Client: Which surface does the binder cover? The target is a thioredoxin-like fold domain-containing protein from Bacillota, and the binder is a 68-residue minibinder.

Target: MSEFASAFNLISAVAAEEAINTQEKVILFVGRPTCPYCQRFEPKLTTVVKANNLTVDYLHSEDFSQFENIQAFRDKYGIKTVPGLLVAENGQVRVVCDSSLSEEEILDFIG

Starting binder: QRHRYANLLRGRRKRRLIYRILAALKKIPDPQAIDYYILKGARVAKKNGFSKSEIVLTGEFFAEILYQ

In silico complex, binder last:
């Protein structure tokens, strides 16, 4: 786990929900290192994050120690597949689950 | 299975439940969604009296089999 998503801030599902409710902007990656699609998406997101000095949080979808909270979070925001990219801003939440996004498309989605 | 999951799979009741859930999970064809459904399987184990450590091992067991 130490190399995958190492540029992002690992958080719990509870902390992610709190951030969505309290922060002006939240950028959240949902994924796991054992998914080939996440392995394809994560480097592109990392490049965008570093190039634009962004702060991105990471919810590890395979962390079974918080399985109920992760399940509830994904149900609430409609995150049925990984990789997932969620942006919460101005009281609205948008989600895209598409590992094929280019770096430019990722940046456009983040806004 | 002999070493890491041996205690988890030793009892007949828990083993039967684990393999029933696994059979259902094997019907899900989408590798991008399987972890979502493994989480639902872990909830079933909790409802059937699995301890927290047993739930974690169950999820890891499913992941090892299904991510092959």
């Amino acid at each position: 786990m130490s190399e995958f998503a190492s540029a992002f801030n690992l958080i719990s599902a509870v902390a992610a929900e709190e951030a969505i409710n309290t922060q002006e902007k939240v950028i959240l990656f949902v994924g796991r290192p054992t998914c080939p699609y996440c392995q394809r998406f994560e480097p592109k997101l990392t490049t965008v994050v570093k190039a634009n000095n962004l702060t991105v949080d990471y919810l590890h979808s395979e962390d079974f120690s918080q399985f109920e909270n992760i399940q509830a979070f994904r149900d609430k925001y409609g995150i049925k597949t990984v990789p997932g990219l969620l942006v919460a801003e101005n009281g609205q939440v948008r989600v895209v689950c598409d590992s094929s996004l280019s770096e430019e498309e990722i940046l456009d989605f983040i806004g | 299975q002999r070493h890491r999951y041996a205690n988890l799979l030793r009892g007949r009741r828990k083993r039967r439940l684990i393999y029933r859930i696994l059979a259902a999970l094997k019907k899900i064809p989408d590798p991008q969604a399987i972890d979502y459904y493994i989480l639902k399987g872990a909830r079933v184990a909790k409802k059937n009296g699995f301890s927290k450590s047993e739930i974690v091992l169950t999820g890891e067991f499913f992941a090892e089999i299904l991510y092959q």

Consultant: It covers target loops carrying Arg32, Ser61, Glu62, Phe64 and Lys80 through Val82, with helical stretches around Tyr37 and from Phe67 to Asp75. The binder meets them with its third and fourth helices and a loop. All structures and binding effects here are computed, and none has been tested experimentally.

Client: What does Tyr36→Asp do? This tyrosine in the binder's third helix lies against the target's Arg74, Asp75 and Lys80, hydrogen bonding to Asp75.

Consultant: It is predicted to impair binding, and the mutant has no reliable placement on the target. Aspartate probably loses the ring's broad contact while bringing negative charge toward the target's Asp75.

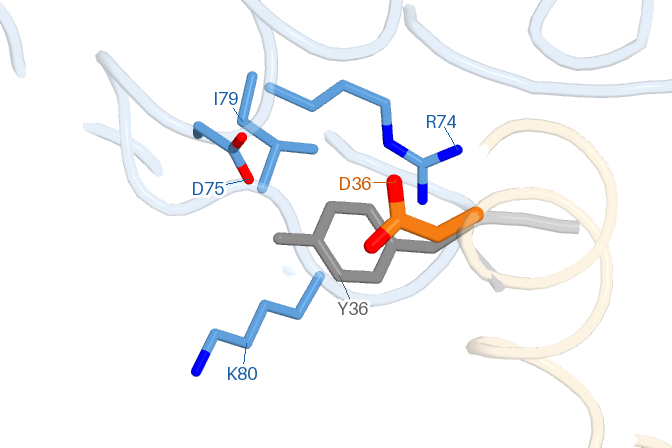
Tyr36→Asp overlaid on the earlier pose, with the old side chain gray, the new one orange, and target residues Arg74, Asp75 and Lys80 blue. Dashes in these pictures mark polar contacts in a single prediction; the description keeps to bonds found in a majority of the models.

Client: And Leu39→Ala? The leucine, on the same helix, touches the target's Phe64, Phe67, Ile70 and Gln71.

Consultant: Predicted binding is essentially unchanged, so leucine stays. Alanine still meets the target's Phe67 and Gln71, which suggests that leucine's further reach adds little here.

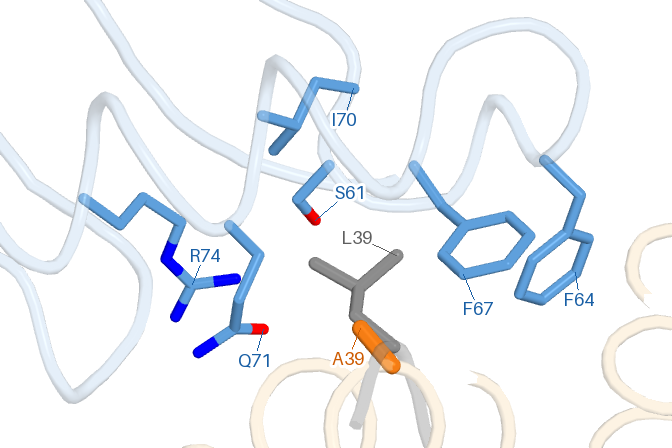
Leu39→Ala beside the target's Phe64, Phe67, Ile70 and Gln71.

Client: The binder's Asp35, also in the third helix, forms salt bridges with the target's Arg32 and Arg74 and a hydrogen bond to Ser61. What about Asp35→Leu?

Consultant: The prediction is impaired binding, with no dependable docked arrangement. Leucine can form neither salt bridges nor side-chain hydrogen bonds, so it likely leaves those polar groups without a partner.

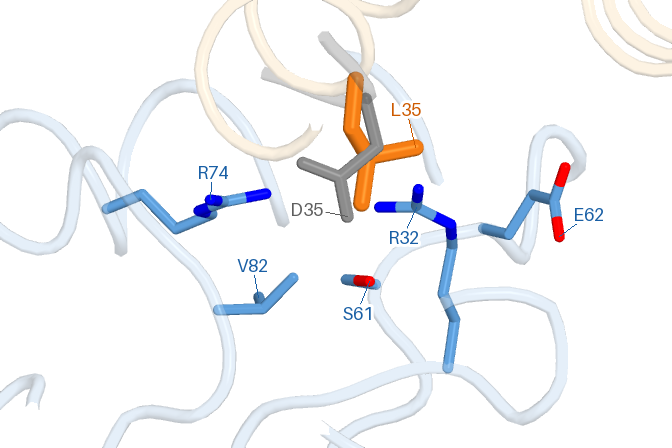
Asp35→Leu overlaid on the earlier pose, near the target's Arg32, Ser61 and Arg74.

Client: How does Tyr67→His fare? This tyrosine in the binder's fourth helix hydrogen bonds to the target's Arg32 and touches Thr34 and Glu62.

Consultant: It is predicted to improve binding greatly, and the mutant becomes the best design so far. Histidine keeps those contacts and adds a hydrogen bond to the target's Glu62. Its compact ring can both donate and accept hydrogen bonds, which may suit neighbors of opposite charge. The binder's Asp35 also comes to touch the target's Glu62, despite their like charges.

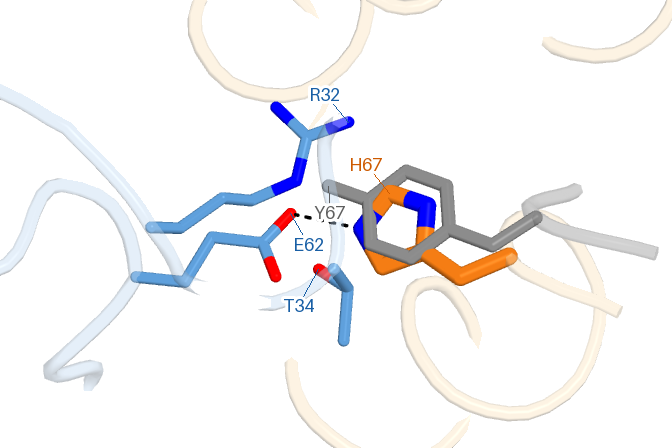
Tyr67→His with the target's Arg32, Thr34 and Glu62.

Client: On that background, what about Gln32→Met? This binder loop residue rests against the target's Tyr37 and Thr81, and both its backbone and its side chain hydrogen bond to the backbone of Val82.

Consultant: Methionine is expected to impair binding. The packing and the backbone-to-backbone bond survive, but the side-chain bond disappears, plausibly because methionine has no amide to make it.

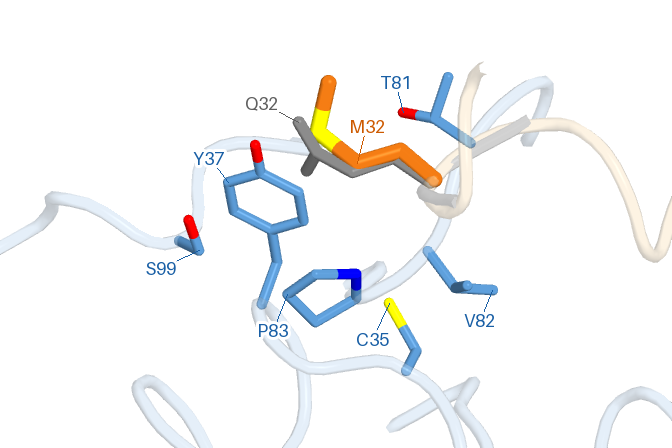
Gln32→Met near the target's Tyr37, Thr81 and Val82.

Client: What happens with Leu39→Tyr? In the best design so far, the leucine touches the target's Phe64, Phe67 and Ile70.

Consultant: The models point to impaired binding. Tyrosine keeps those neighbors and hydrogen bonds to the target backbone at Ser61 and Asp63. However, the binder's Asp35 loses touch with the target's Val82, and the binder's Lys46 with the target's Phe67. Since alanine is tolerated, the likely trouble is extra bulk displacing the helix.

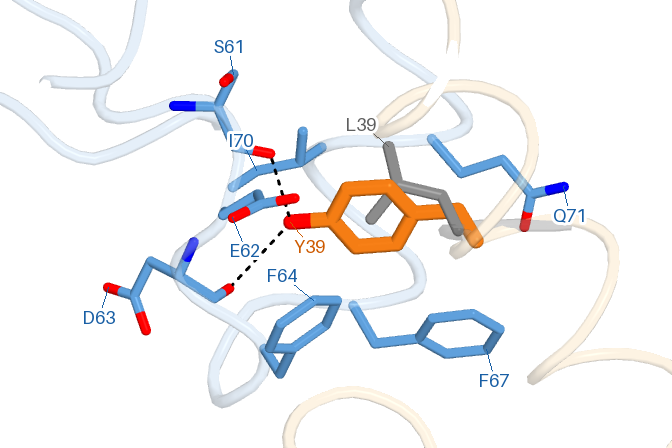
Leu39→Tyr among the target's Ser61, Asp63, Phe64, Phe67 and Ile70.

Client: Gln32→Glu keeps the shape of the side chain that bonds to the target's Val82 backbone. What is the outcome?

Consultant: It is predicted to impair binding. As with methionine, contact with the target's Tyr37 and Thr81 and the backbone pairing remain, while the side-chain bond goes. Charged glutamate cannot donate a hydrogen bond, which suggests that glutamine serves as a donor here.

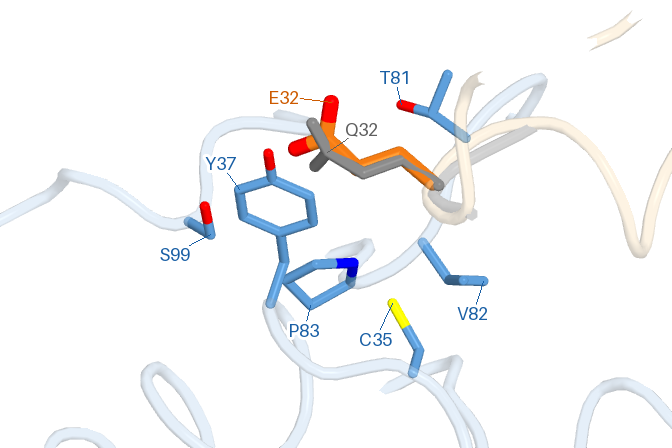
Gln32→Glu beside the target's Tyr37, Thr81 and Val82.

Client: Ala63, in the binder's fourth helix, touches the target's Phe64. What does Ala63→His do?

Consultant: Binding is predicted to be severely impaired, and the models do not settle on a trustworthy complex. There may be too little room for a ring where this helix meets the target.

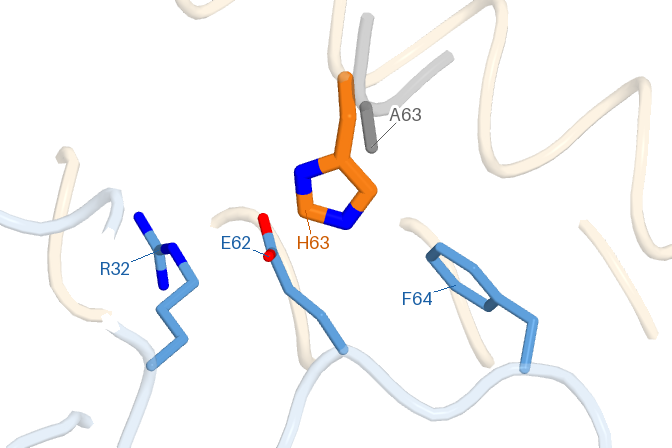
Ala63→His near the target's Arg32, Glu62 and Phe64.

Client: And Asp35→Tyr? Besides its bonds to the target's Arg32, Arg74 and Ser61, the aspartate now touches Glu62 and Val82.

Consultant: This mutation is predicted to impair binding sharply, leaving the binder's position uncertain. Tyrosine removes the charge and probably crowds a site that fits a short side chain.

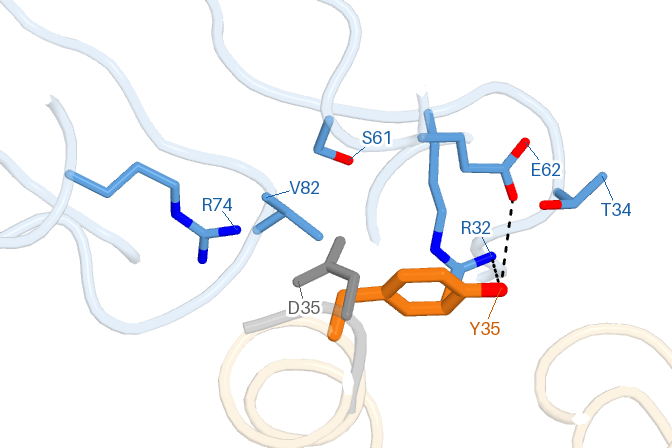
Asp35→Tyr among the target's Arg32, Ser61, Glu62, Arg74 and Val82.

Client: What about Gln32→Leu, where glutamine lies against the target's Tyr37 and Thr81 and bonds to Val82?

Consultant: A large impairment of binding is predicted. Leucine still touches the target's Tyr37 and Thr81, but even the backbone bond to Val82 is gone. The binder's Pro31 also lets go of the target's Arg32 and Tyr37, and the binder's Asp35 of the target's Val82. Beyond lacking the amide, the branched side chain may push the loop out of position.

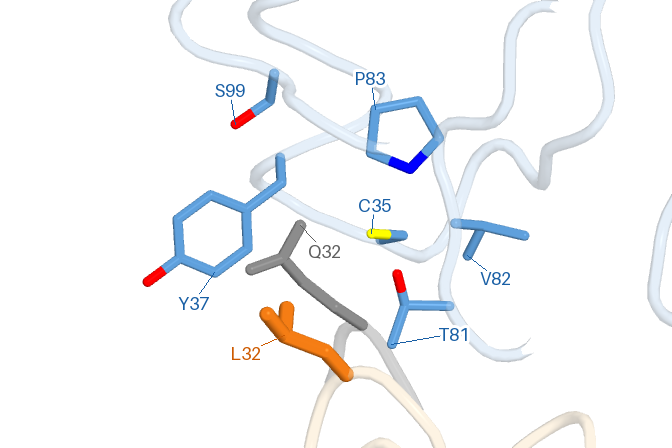
Gln32→Leu next to the target's Tyr37, Thr81 and Val82.

Client: Arg10, in the binder's first helix, makes no consistent contact with the target. What comes of Arg10→Lys?

Consultant: It is predicted to improve binding, so this mutant, which retains His67, is now the best design so far. Lysine makes no consistent contact either, and the interface offers no explanation for the gain.

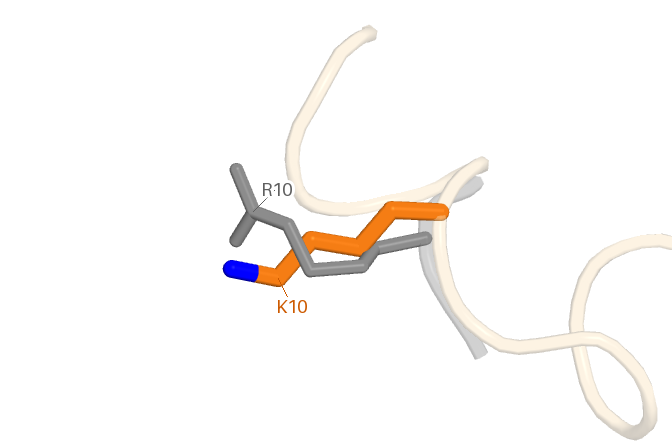
Arg10→Lys, with no target residue close enough to be drawn.

Client: And Gly41→Ala? The glycine is in the binder's third helix, without a lasting target contact.

Consultant: Predicted binding stays about level, and glycine is retained. Alanine generally favors helices, but it forms no lasting target contact here and brings no evident benefit.

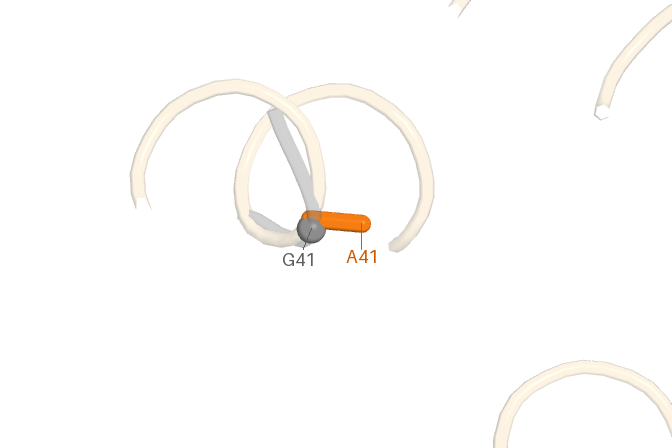
Gly41→Ala, with no target residue near enough to show.

Client: Asp35→Glu keeps the charge that pairs with the target's Arg32 and Arg74, beside Ser61. How does it fare?

Consultant: It is predicted to impair binding greatly. Both salt bridges and the bond to the target's Ser61 persist, and the binder's Arg43 gains a hydrogen bond to the target's Gln71. Yet the binder's Pro31 and Gln32 lose their backbone bonds to the target's Arg32 and Val82, respectively, and the binder's Tyr36 loses its packing against the target's Asp75. The extra methylene probably preserves the charge pairing at the expense of the surrounding fit.

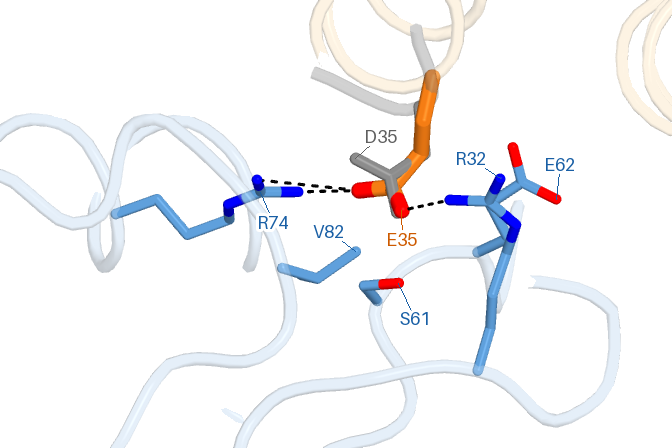
Asp35→Glu with the target's Arg32, Ser61, Glu62 and Arg74.

Client: The binder's loop residue Pro31 touches the target's Pro36 and Tyr37, and its backbone hydrogen bonds to the target's Arg32. What about Pro31→Ala?

Consultant: The models predict that it impairs binding. The backbone bond remains, but contact with both target rings is lost. Proline likely supplies a nonpolar surface for them and may also stiffen the loop.

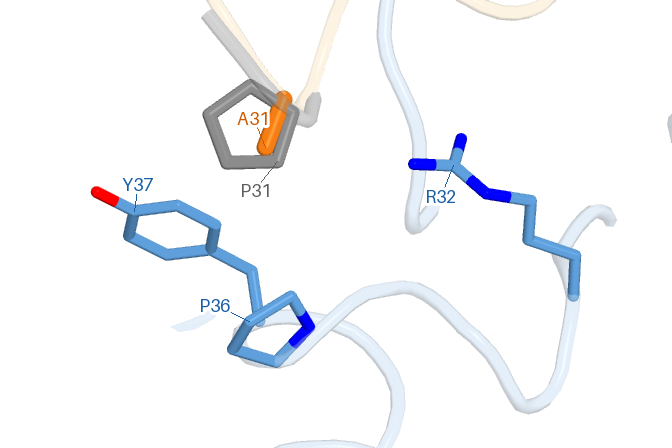
Pro31→Ala near the target's Arg32, Pro36 and Tyr37.

Client: What does Ala42→Leu do? This alanine in the binder's third helix touches the target's Phe67.

Consultant: A large improvement in binding is predicted, making this mutant the best design so far, with Lys10 and His67 carried along. Leucine reaches both Phe64 and Phe67 of the target, although the binder's Glu60 loses contact with that Phe64. Covering the aromatic pair with a larger nonpolar side chain is the likely benefit.

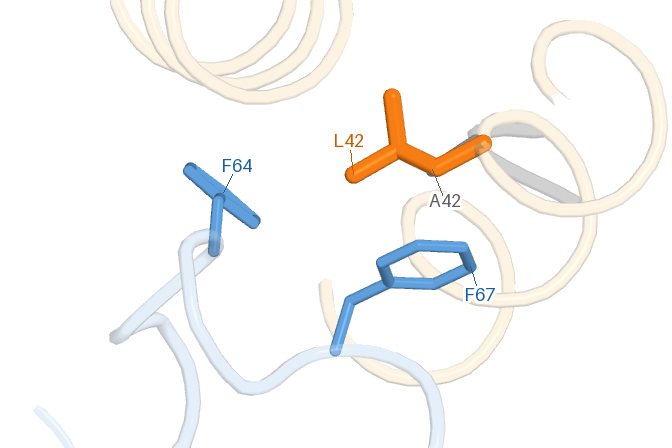
Ala42→Leu beside the target's Phe64 and Phe67.

Client: And Asp35→Ser, replacing the partner of the target's Arg32, Arg74 and Ser61 with something smaller?

Consultant: Serine is predicted to impair binding. It hydrogen bonds to the target's Ser61 and Arg74 and touches Glu62, but the salt bridges vanish. The binder's Tyr37 gains a hydrogen bond to the target's Lys80, while the binder's His67 loses the target's Thr34. Taken with leucine, tyrosine and glutamate, this suggests that the site needs both negative charge and short reach.

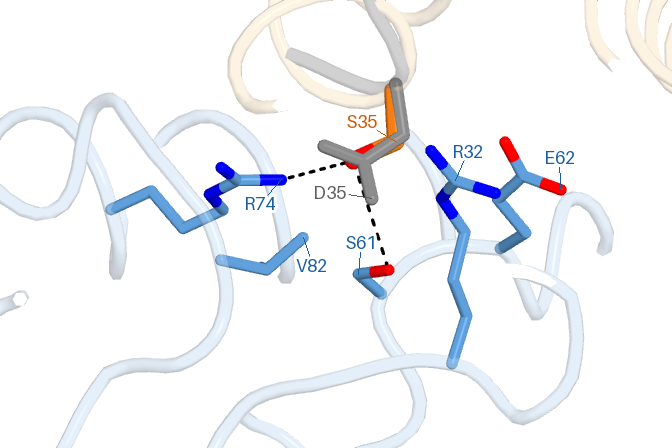
Asp35→Ser among the target's Arg32, Ser61, Glu62 and Arg74.

Client: Ile38, in the binder's third helix, lies against the target's Phe64. What about Ile38→Met?

Consultant: It makes no appreciable difference to predicted binding, so isoleucine stays. Methionine keeps the contact. The binder's Glu60 regains the target's Phe64 as the binder's Leu39 loses it, and the binder's Asp35 slips from the target's Val82. Either nonpolar side chain seems adequate.

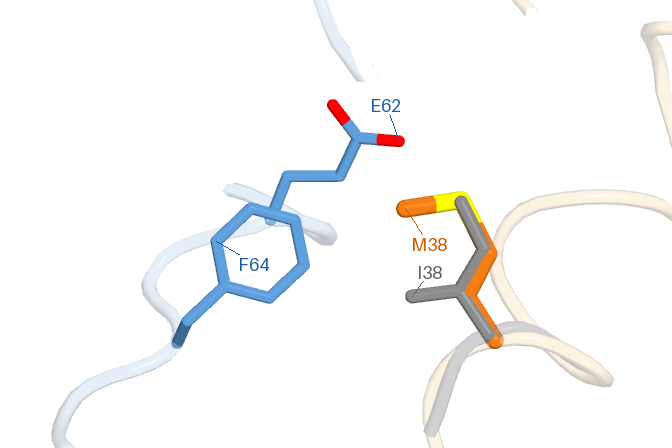
Ile38→Met near the target's Glu62 and Phe64.

Client: What happens with Ala63→Leu, where alanine touches the target's Phe64?

Consultant: Binding is predicted to be impaired. Leucine reaches the target's Arg32 and Glu62 as well as Phe64, but the binder's Pro31 loses its backbone bond to that arginine, and the binder's Asp35 moves away from the target's Glu62. As with histidine, the position appears too tight for a larger side chain.

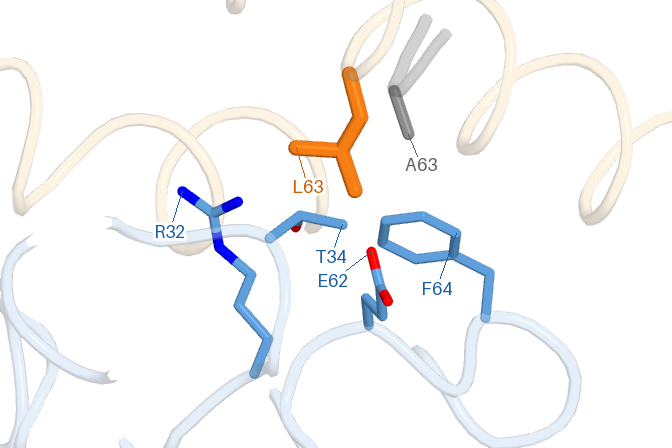
Ala63→Leu beside the target's Arg32, Glu62 and Phe64.

Client: Which design is best overall?

Consultant: The one carrying Arg10→Lys/Ala42→Leu/Tyr67→His. It is predicted to bind far better than the starting design, with a confidently modeled interface.

Its sequence is: QRHRYANLLKGRRKRRLIYRILAALKKIPDPQAIDYYILKGLRVAKKNGFSKSEIVLTGEFFAEILHQ

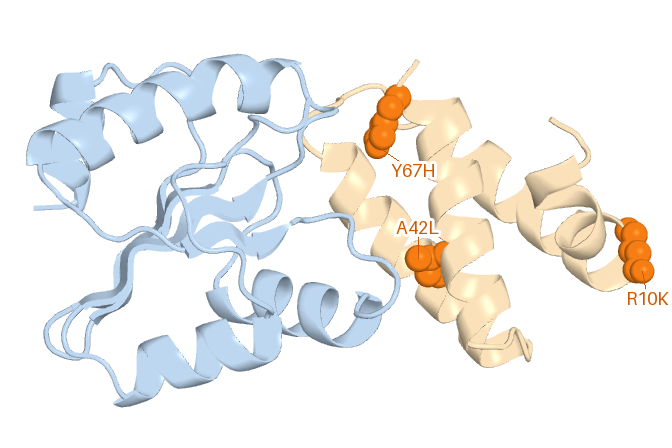
The final complex, with the target pale blue, the binder pale orange, and side chains that differ from the start shown as orange spheres.

Client: What does this target want from a binder?

Consultant: The predictions favor precisely sized polar groups beside a nonpolar patch. On the polar side, that means binder Asp35 between the target's Arg32 and Arg74, binder Gln32 bonding to the target's Val82 backbone, and binder His67 bridging the target's Arg32 and Glu62. The binder's Pro31 supplies a ring against the target's Tyr37, and the binder's Tyr36 an aromatic side chain that bonds to the target's Asp75.

Over the target's Phe64 and Phe67, the predictions favor leucine at binder position 42, while position 38 accepts isoleucine or methionine and position 39 leucine or alanine. Lysine is favored at binder position 10, for reasons the contacts leave open. The changes to avoid in the binder are added bulk at 39 or 63, aspartate at 36, trimming Pro31 to alanine, losing the amide at 32, and lengthening or neutralizing Asp35.